Q: The target is a DMP19 C-terminal domain-containing DNA mimic protein from Gammaproteobacteria.

Target sequence: MDYDEWALEVGIDATSKAHTTGWESLTEIEKMFCVVNDIEREVYNGGFDQFFYNSSGDFSSCSVEYLVKLGAIETARIVQKAISFFPNSKPESDQEKRWEQLRKIENIASSSWEELDNEFYDLEEDRHLKMWQIHLIS

Starting minibinder sequence: MSWIRRIEELLDLPPGDDPAAERLEELLREVFRAMRSGVDSREFRRLVRQLFFAVQDFALSVRRERERR

Folding the sequences together gives this model.
């Protein structure tokens, strides 16, 4: 099976489930897949700035944990650095409160996030393959 | 007429306003431009990833439209 095609379908199904029944309805494995999908969608489109600004940031504080569980260690390292600019390394789950955090840290974070965006774009870590490998043993 | 519009007609979908369809069409044009201009591998890989998510978003949009019916 083409695991990139599979990842597209998993992203559709997980996004639909999170939207219609809520984040808490997802299994731990589904949450891992949603974290990867949300991070990639936002960072490839508009970088970490966009990732934290949009609703994708609502569960960003647990992103590193799920990336590590997935085995995406290089991605986890980059995301941890991006998160480290928030107070206590903890983006608020509430979007409006998180926007307040962003206003306070933007001046010190923005150039570092641009560098981290480029590091993310250059990674050869195959996150879809790691998702597929988890799927095979689950 | 764009190919997205033709697909919308064949699937009996509302014409034209869907931001996901517009984004997908835009990205397909960008990929063809990048192939002609010879952009670097980072930029091309980023475009391919953006295309992946544009397809995903369009599929979600079609699913939501069908559920409304």
């Amino acid at each position: 099976m083409d695991y990139d095609e599979w990842a597209l379908e998993v992203g559709i199904d997980a996004t639909s489930k999170a939207h219609t029944t809520g984040w808490e309805s997802l299994t731990e494995i589904e949450k891992m897949f949603c974290v990867v999908n949300d991070i990639e969608r936002e960072v490839y489109n508009g970088g970490f700035d966009q990732f934290f600004y949009n609703s994708s940031g609502d569960f960003s504080s647990c992103s590193v944990e799920y990336l590590v569980k997935l085995g995406a260690i290089e991605t986890a390292r980059i995301v941890q650095k991006a998160i480290s600019f928030f107070p206590n390394s903890k983006p608020e789950s509430d979007q409006e409160k998180r926007w307040e955090q962003l206003r306070k840290i933007e001046n010190i974070a923005s150039s570092s996030w641009e560098e981290l965006d480029n590091e993310f774009y250059d990674l050869e870590e195959d996150r879809h393959l790691k998702m597929w490998q988890i799927h095979l043993i689950s | 007429m764009s190919w997205i519009r033709r697909i919308e007609e064949l699937l009996d979908l509302p014409p034209g306003d869907d931001p996901a369809a517009e984004r997908l069409e835009e990205l397909l044009r960008e990929v063809f431009r990048a192939m002609r201009s010879g952009v670097d591998s980072r930029e091309f890989r980023r475009l391919v990833r953006q295309l992946f998510f544009a397809v995903q978003d369009f599929a979600l949009s079609v699913r939501r439209e069908r559920e409304r019916r």

A: Every structure and outcome here is predicted by computation, not measured.

Q: What happens with F52→L and F53→R, in the binder's third helix?

A: This mutant is far inferior to the start by the score. Originally, F52 rests against target L8 and H128, and F53 against target E40 and R41. The mutant has no reliable placement, perhaps because both rings are gone or because R53 brings positive charge near target R41.

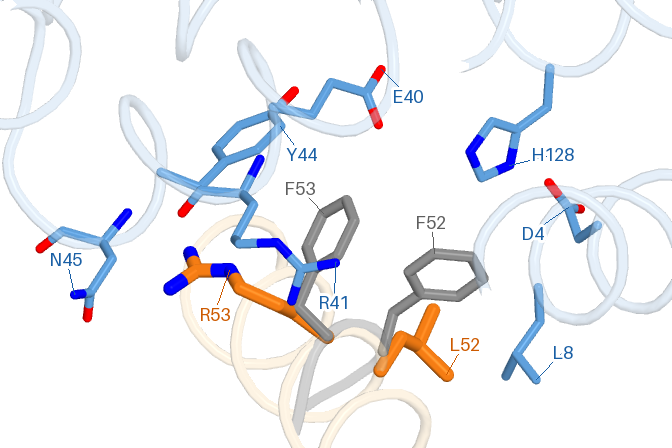
F52→L and F53→R overlaid on the starting pose near target L8, E40, R41 and H128, with old side chains gray, new ones orange and target residues blue. Only one of the repeated predictions is pictured each time, with dashes for its possible hydrogen bonds; the discussion ignores those that don't recur across predictions.

Q: How about R49→K and R64→L, on the same helix?

A: The score rates the pair superior, making it the reference for later mutants. K49 preserves arginine's salt bridge to target E40 and packing on target Y44, though it lies near the like-charged target R127. R64 grazed target H19, while L64 has no stable contact. These contacts do not explain the gain.

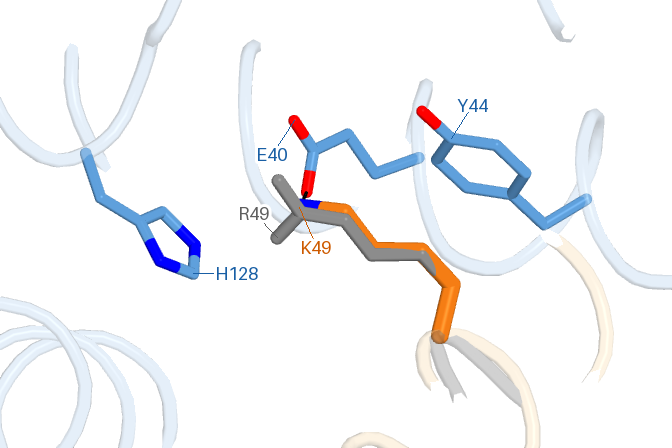
R49→K beside target E40, Y44 and H128.

Q: And R45→N with K49→I, also in helix 3?

A: That mutant is inferior by the score. R45 hydrogen-bonded to the target's Y121 backbone and paired with its D122; asparagine does neither. I49 still touches target Y44 but cannot pair with E40. Losing two salt bridges to an acidic target plausibly outweighs the packing gained elsewhere.

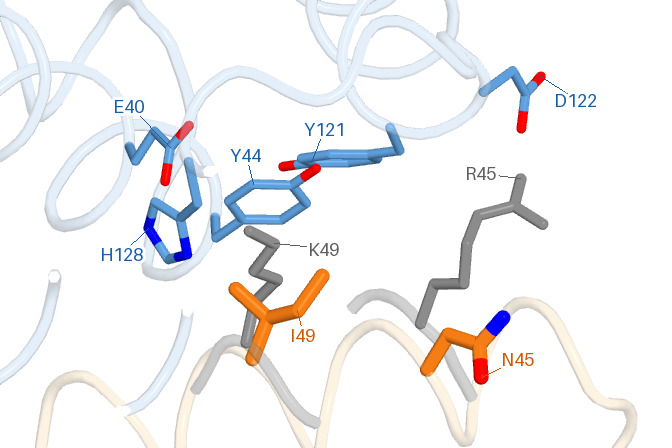
R45→N and K49→I near target E40, Y44, Y121 and D122.

Q: What about R45→G with F53→R?

A: By the score it is far inferior, and its docking is uncertain. Glycine removes the side chain that reached target D122 and tends to destabilize helices, while arginine again replaces the ring against target E40 and R41. Either could be responsible.

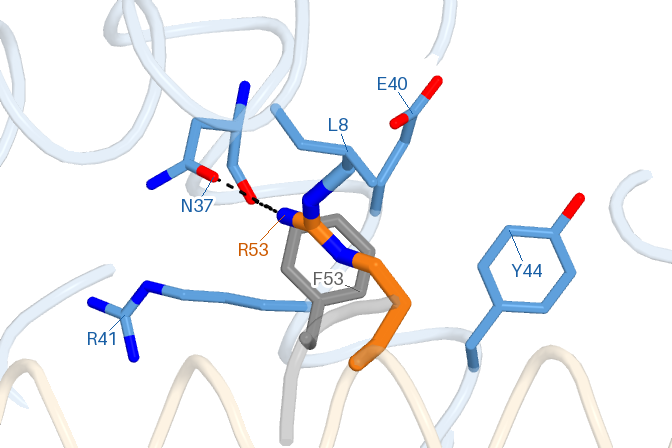
F53→R near target N37, E40, R41 and Y44.

Q: How does F52→M with R63→F fare?

A: It comes out far inferior by the score, without a dependable pose. Flexible methionine replaces the ring on target L8 and H128. Toward the end of helix 3, phenylalanine cannot make R63's salt bridge with target D13.

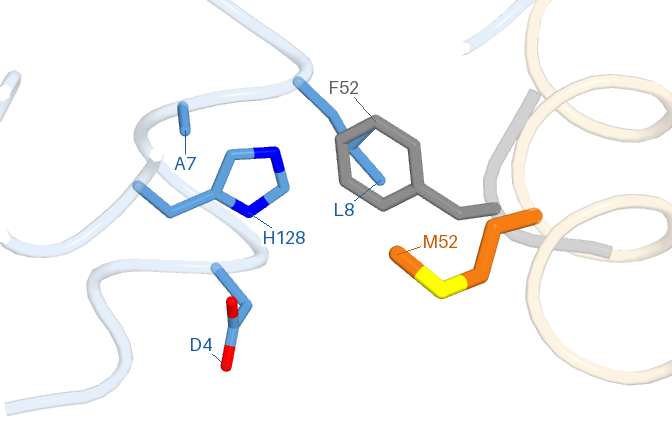
F52→M near target D4, A7, L8 and H128.

Q: What do Q50→R and R63→E do?

A: They leave the mutant far inferior by the score. Q50, in helix 3, hydrogen-bonded to the backbone of target Y44, and R63 paired with target D13. The new contacts are uncertain, but glutamate near D13 could turn attraction into repulsion.

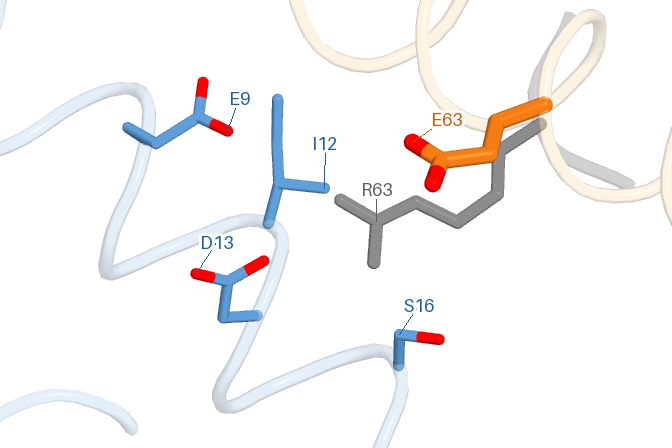
R63→E overlaid on the reference pose near target E9, I12, D13 and S16.

Q: And F52→W with D57→Y?

A: The score ranks this far inferior, and no convincing complex emerges. Tryptophan enlarges the ring on target L8 and H128, while tyrosine removes the helix 3 charge that paired with target R41. Crowding or the lost salt bridge might explain it.

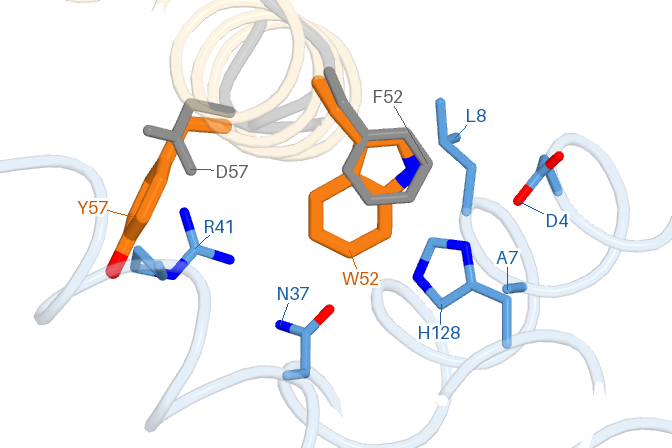
F52→W and D57→Y overlaid on the reference pose near target L8, R41 and H128.

Q: What comes of R42→Q, Q56→A and R63→Y, all in helix 3?

A: A far inferior mutant by the score, with an unresolved position. The arginines formed salt bridges with target D122 and D13. Q56 touched target I12 and hydrogen-bonded to N37, R41 and the L8 backbone. Neutral replacements cannot form salt bridges and alanine has no polar side chain, so blame cannot be narrowed down.

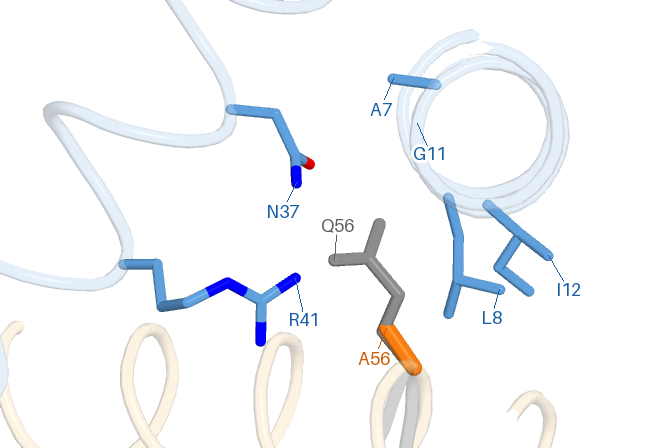
Q56→A overlaid on the reference pose near target L8, I12, N37 and R41.

Q: How about F53→E with L60→H?

A: Together they are far inferior by the score, yielding no trustworthy pose. Glutamate might pair with target R41, but it gives up the ring and puts negative charge near target E40. L60, further along helix 3, only brushed target S16.

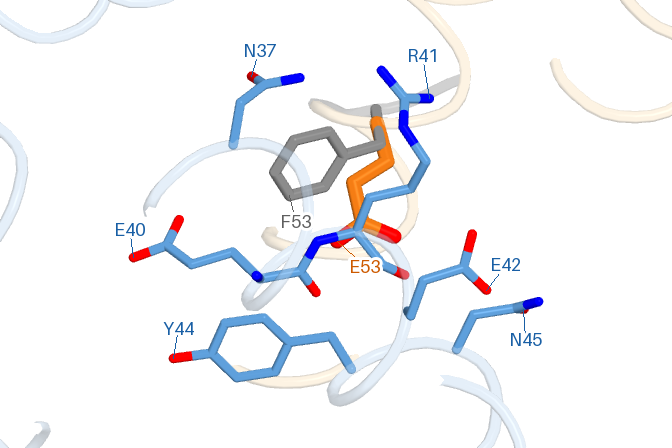
F53→E overlaid on the reference pose near target E40, R41 and Y44.

Q: What happens with F52→W and F53→N?

A: The result is far inferior by the score and cannot be placed reliably. Position 52 gains bulk by target L8, while small, polar asparagine probably covers target E40 and R41 less well than phenylalanine did.

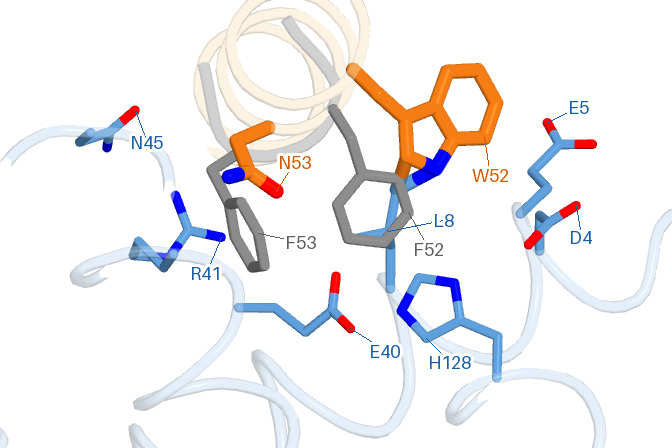
F52→W and F53→N near target L8, E40, R41 and H128.

Q: And F52→W with F53→V?

A: This is inferior by the score, though less severely. W52 keeps target L8 but loses H128, and V53 keeps target R41 but loses E40. Binder K49 also loses its salt bridge. Only position 53 differs from the previous mutant, so valine suits it better than asparagine here, presumably through nonpolar packing.

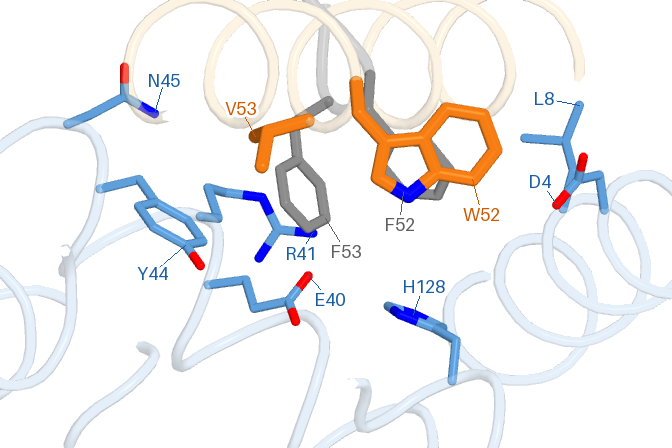
F52→W and F53→V near target L8, E40, R41 and H128.

Q: What do R46→Q and V55→I do in helix 3?

A: By the score, they make an inferior mutant. Q46 retains the hydrogen bond to the target's Y44 backbone and packing on Y121, but lacks arginine's bonds to N45 and Y121 and its packing on Y44. Binder K49's salt bridge disappears too. I55 touches target L8 as valine did, so the shorter side chain at 46 is the likelier cause.

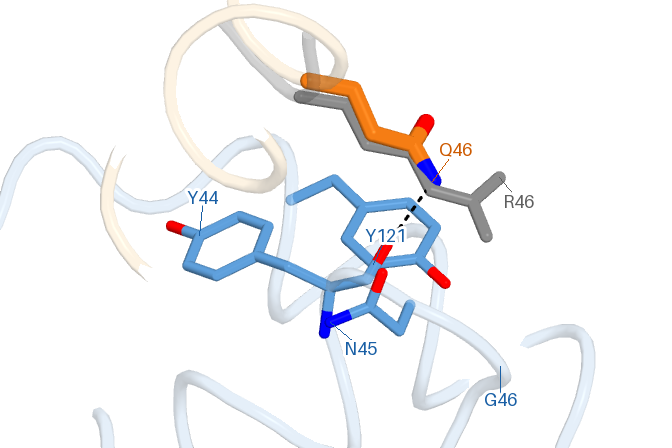
R46→Q near target Y44, N45 and Y121.

Q: How does F32→R, in helix 2, fare with F53→Y?

A: The mutant is superior by the score and becomes the reference. Tyrosine keeps the ring against target E40 and R41 and adds hydrogen bonds to E40 and H128, a plausible source of the gain. Position 32 has no stable target contact either way, though an indirect effect is possible. Binder S2 and W3, in helix 1, now engage target E5, while binder R45 loses its salt bridge.

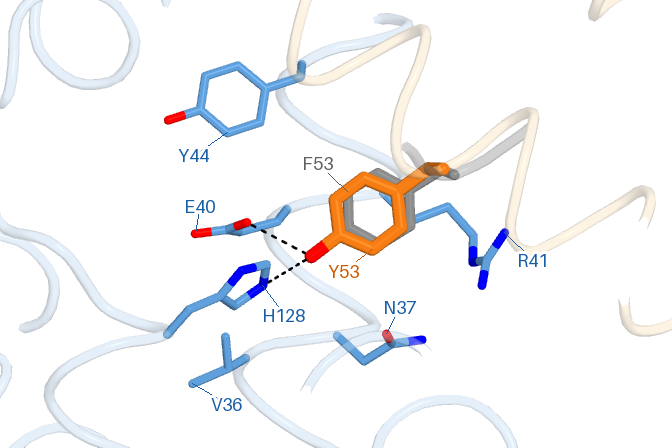
F53→Y near target E40, R41 and H128.

Q: What about Y53→F with Q56→A?

A: The score puts it far inferior, with no credible docking. Phenylalanine drops the hydroxyl, and alanine cannot reproduce Q56's hydrogen bonds to target N37 and the L8 backbone. Since earlier references docked with F53, suspicion falls on Q56→A, which also features in another mutant lacking a reliable pose.

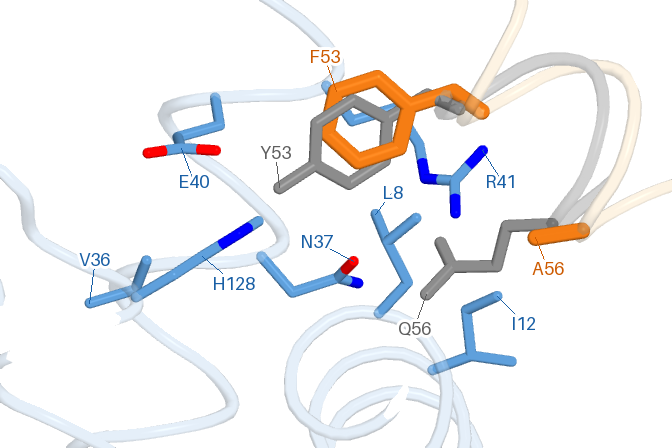
Y53→F and Q56→A near target L8, I12, N37, E40 and H128.

Q: And E25→R, in helix 2, with Q50→R and L60→V?

A: This combination is superior by the score and takes over as the reference. R50 trades glutamine's backbone hydrogen bond for packing on both target Y44 and N45. V60 settles against target I12 and T15, where leucine skimmed I12 and S16. Position 25 has no lasting contact, although added positive charge may suit this acidic target. Binder Q56 loses its bond to the target's L8 backbone. No substitution can be credited alone, but R50's presence here points to R63→E in their earlier pairing.

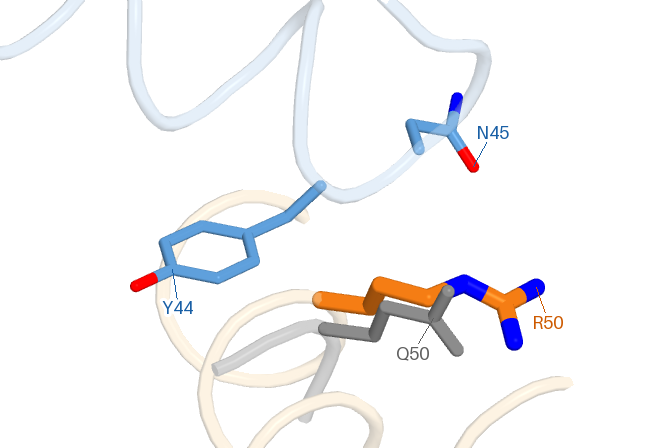
Q50→R beside target Y44 and N45.

Q: What do E8→D in helix 1 and L27→V and V31→Y in helix 2 do?

A: The mutant is about level by the score, so the reference stays. None of these binder positions steadily touches the target before or after. Binder W3 loses its packing on target L8, at little apparent cost.

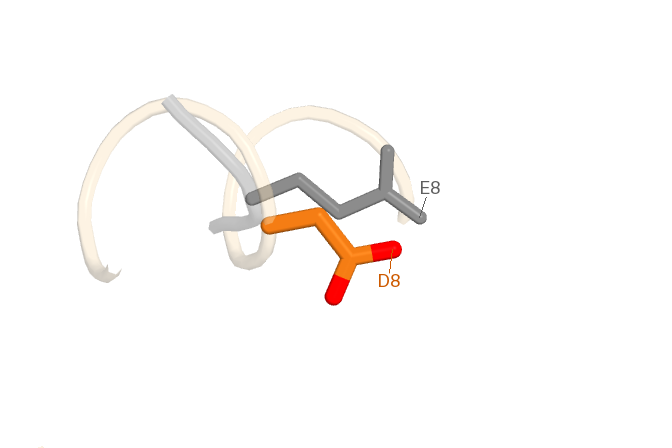
E8→D, with no target residue near enough to draw.

Q: How about D18→P, in a loop, with F58→L in helix 3?

A: By the score it is roughly equal, and neither substitution is carried forward. Neither position has a stable target contact in either form, and loops generally accommodate proline more readily than helices do.

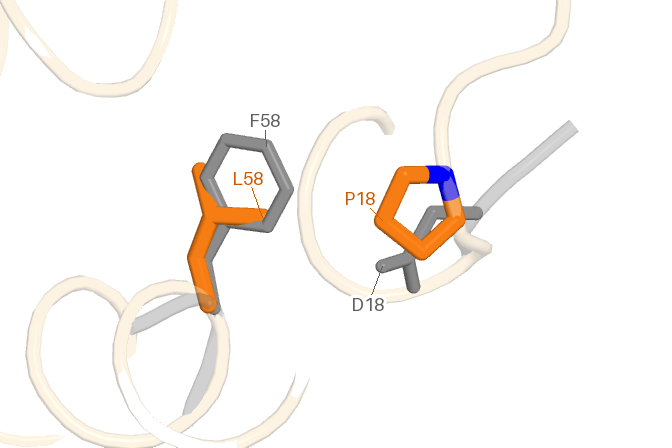
D18→P and F58→L, with no target residue near enough to draw.

Q: What happens with S2→G, Q56→M and R63→E?

A: That mutant is far inferior by the score. G2 loses serine's hydrogen bonds to target D2 and E5, and binder R5 and R6 lose their salt bridges to target E5 and E9. M56 packs on target L8, G11 and I12 just as glutamine did. E63 gives up the salt bridge to target D13 and only grazes I12 and S16. The lost polar contacts at both ends are the likelier explanation.

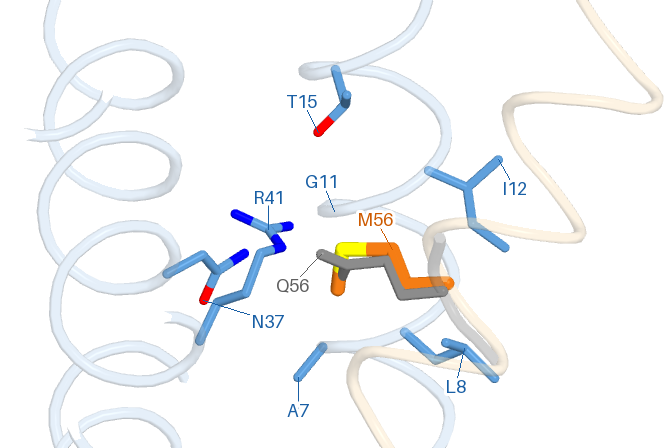
Q56→M near target L8, G11 and I12.

Q: Which design is best overall?

A: The reference carrying E25→R, F32→R, R49→K, Q50→R, F53→Y, L60→V and R64→L. It is far superior to the start by the score, with a confidently predicted interface.

Its sequence is: MSWIRRIEELLDLPPGDDPAAERLRELLREVRRAMRSGVDSREFRRLVKRLFYAVQDFAVSVRLERERR

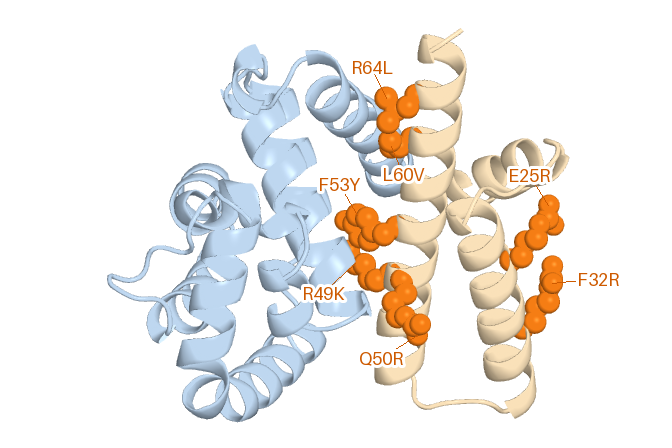
The final complex, with the target pale blue, the binder pale orange and the substituted side chains as orange spheres.

Q: What does this target want from a binder?

A: The predictions favor a third helix with nonpolar packing in the middle and positive charges on either side. Binder F52 and V55 cover target L8, and A59 and V60 cover target I12. Position 53 does best with an aromatic ring, especially tyrosine, which also hydrogen-bonds to target E40 and H128. Position 56 seems to need a side chain long enough to reach target L8, G11 and I12.

Binder R42, K49 and R63 pair with target D122, E40 and D13, while R46 and R50 lie against target Y44. Helix 1 adds S2, W3, R5 and R6 around target E5, L8 and E9.

The predictions argue against charged or small residues at 53, alanine at 56, shortening R46, and removing the positive charge at 49 or 63. No mutant replacing F52 improves either. Because the substitutions come in combinations, these preferences remain inferences.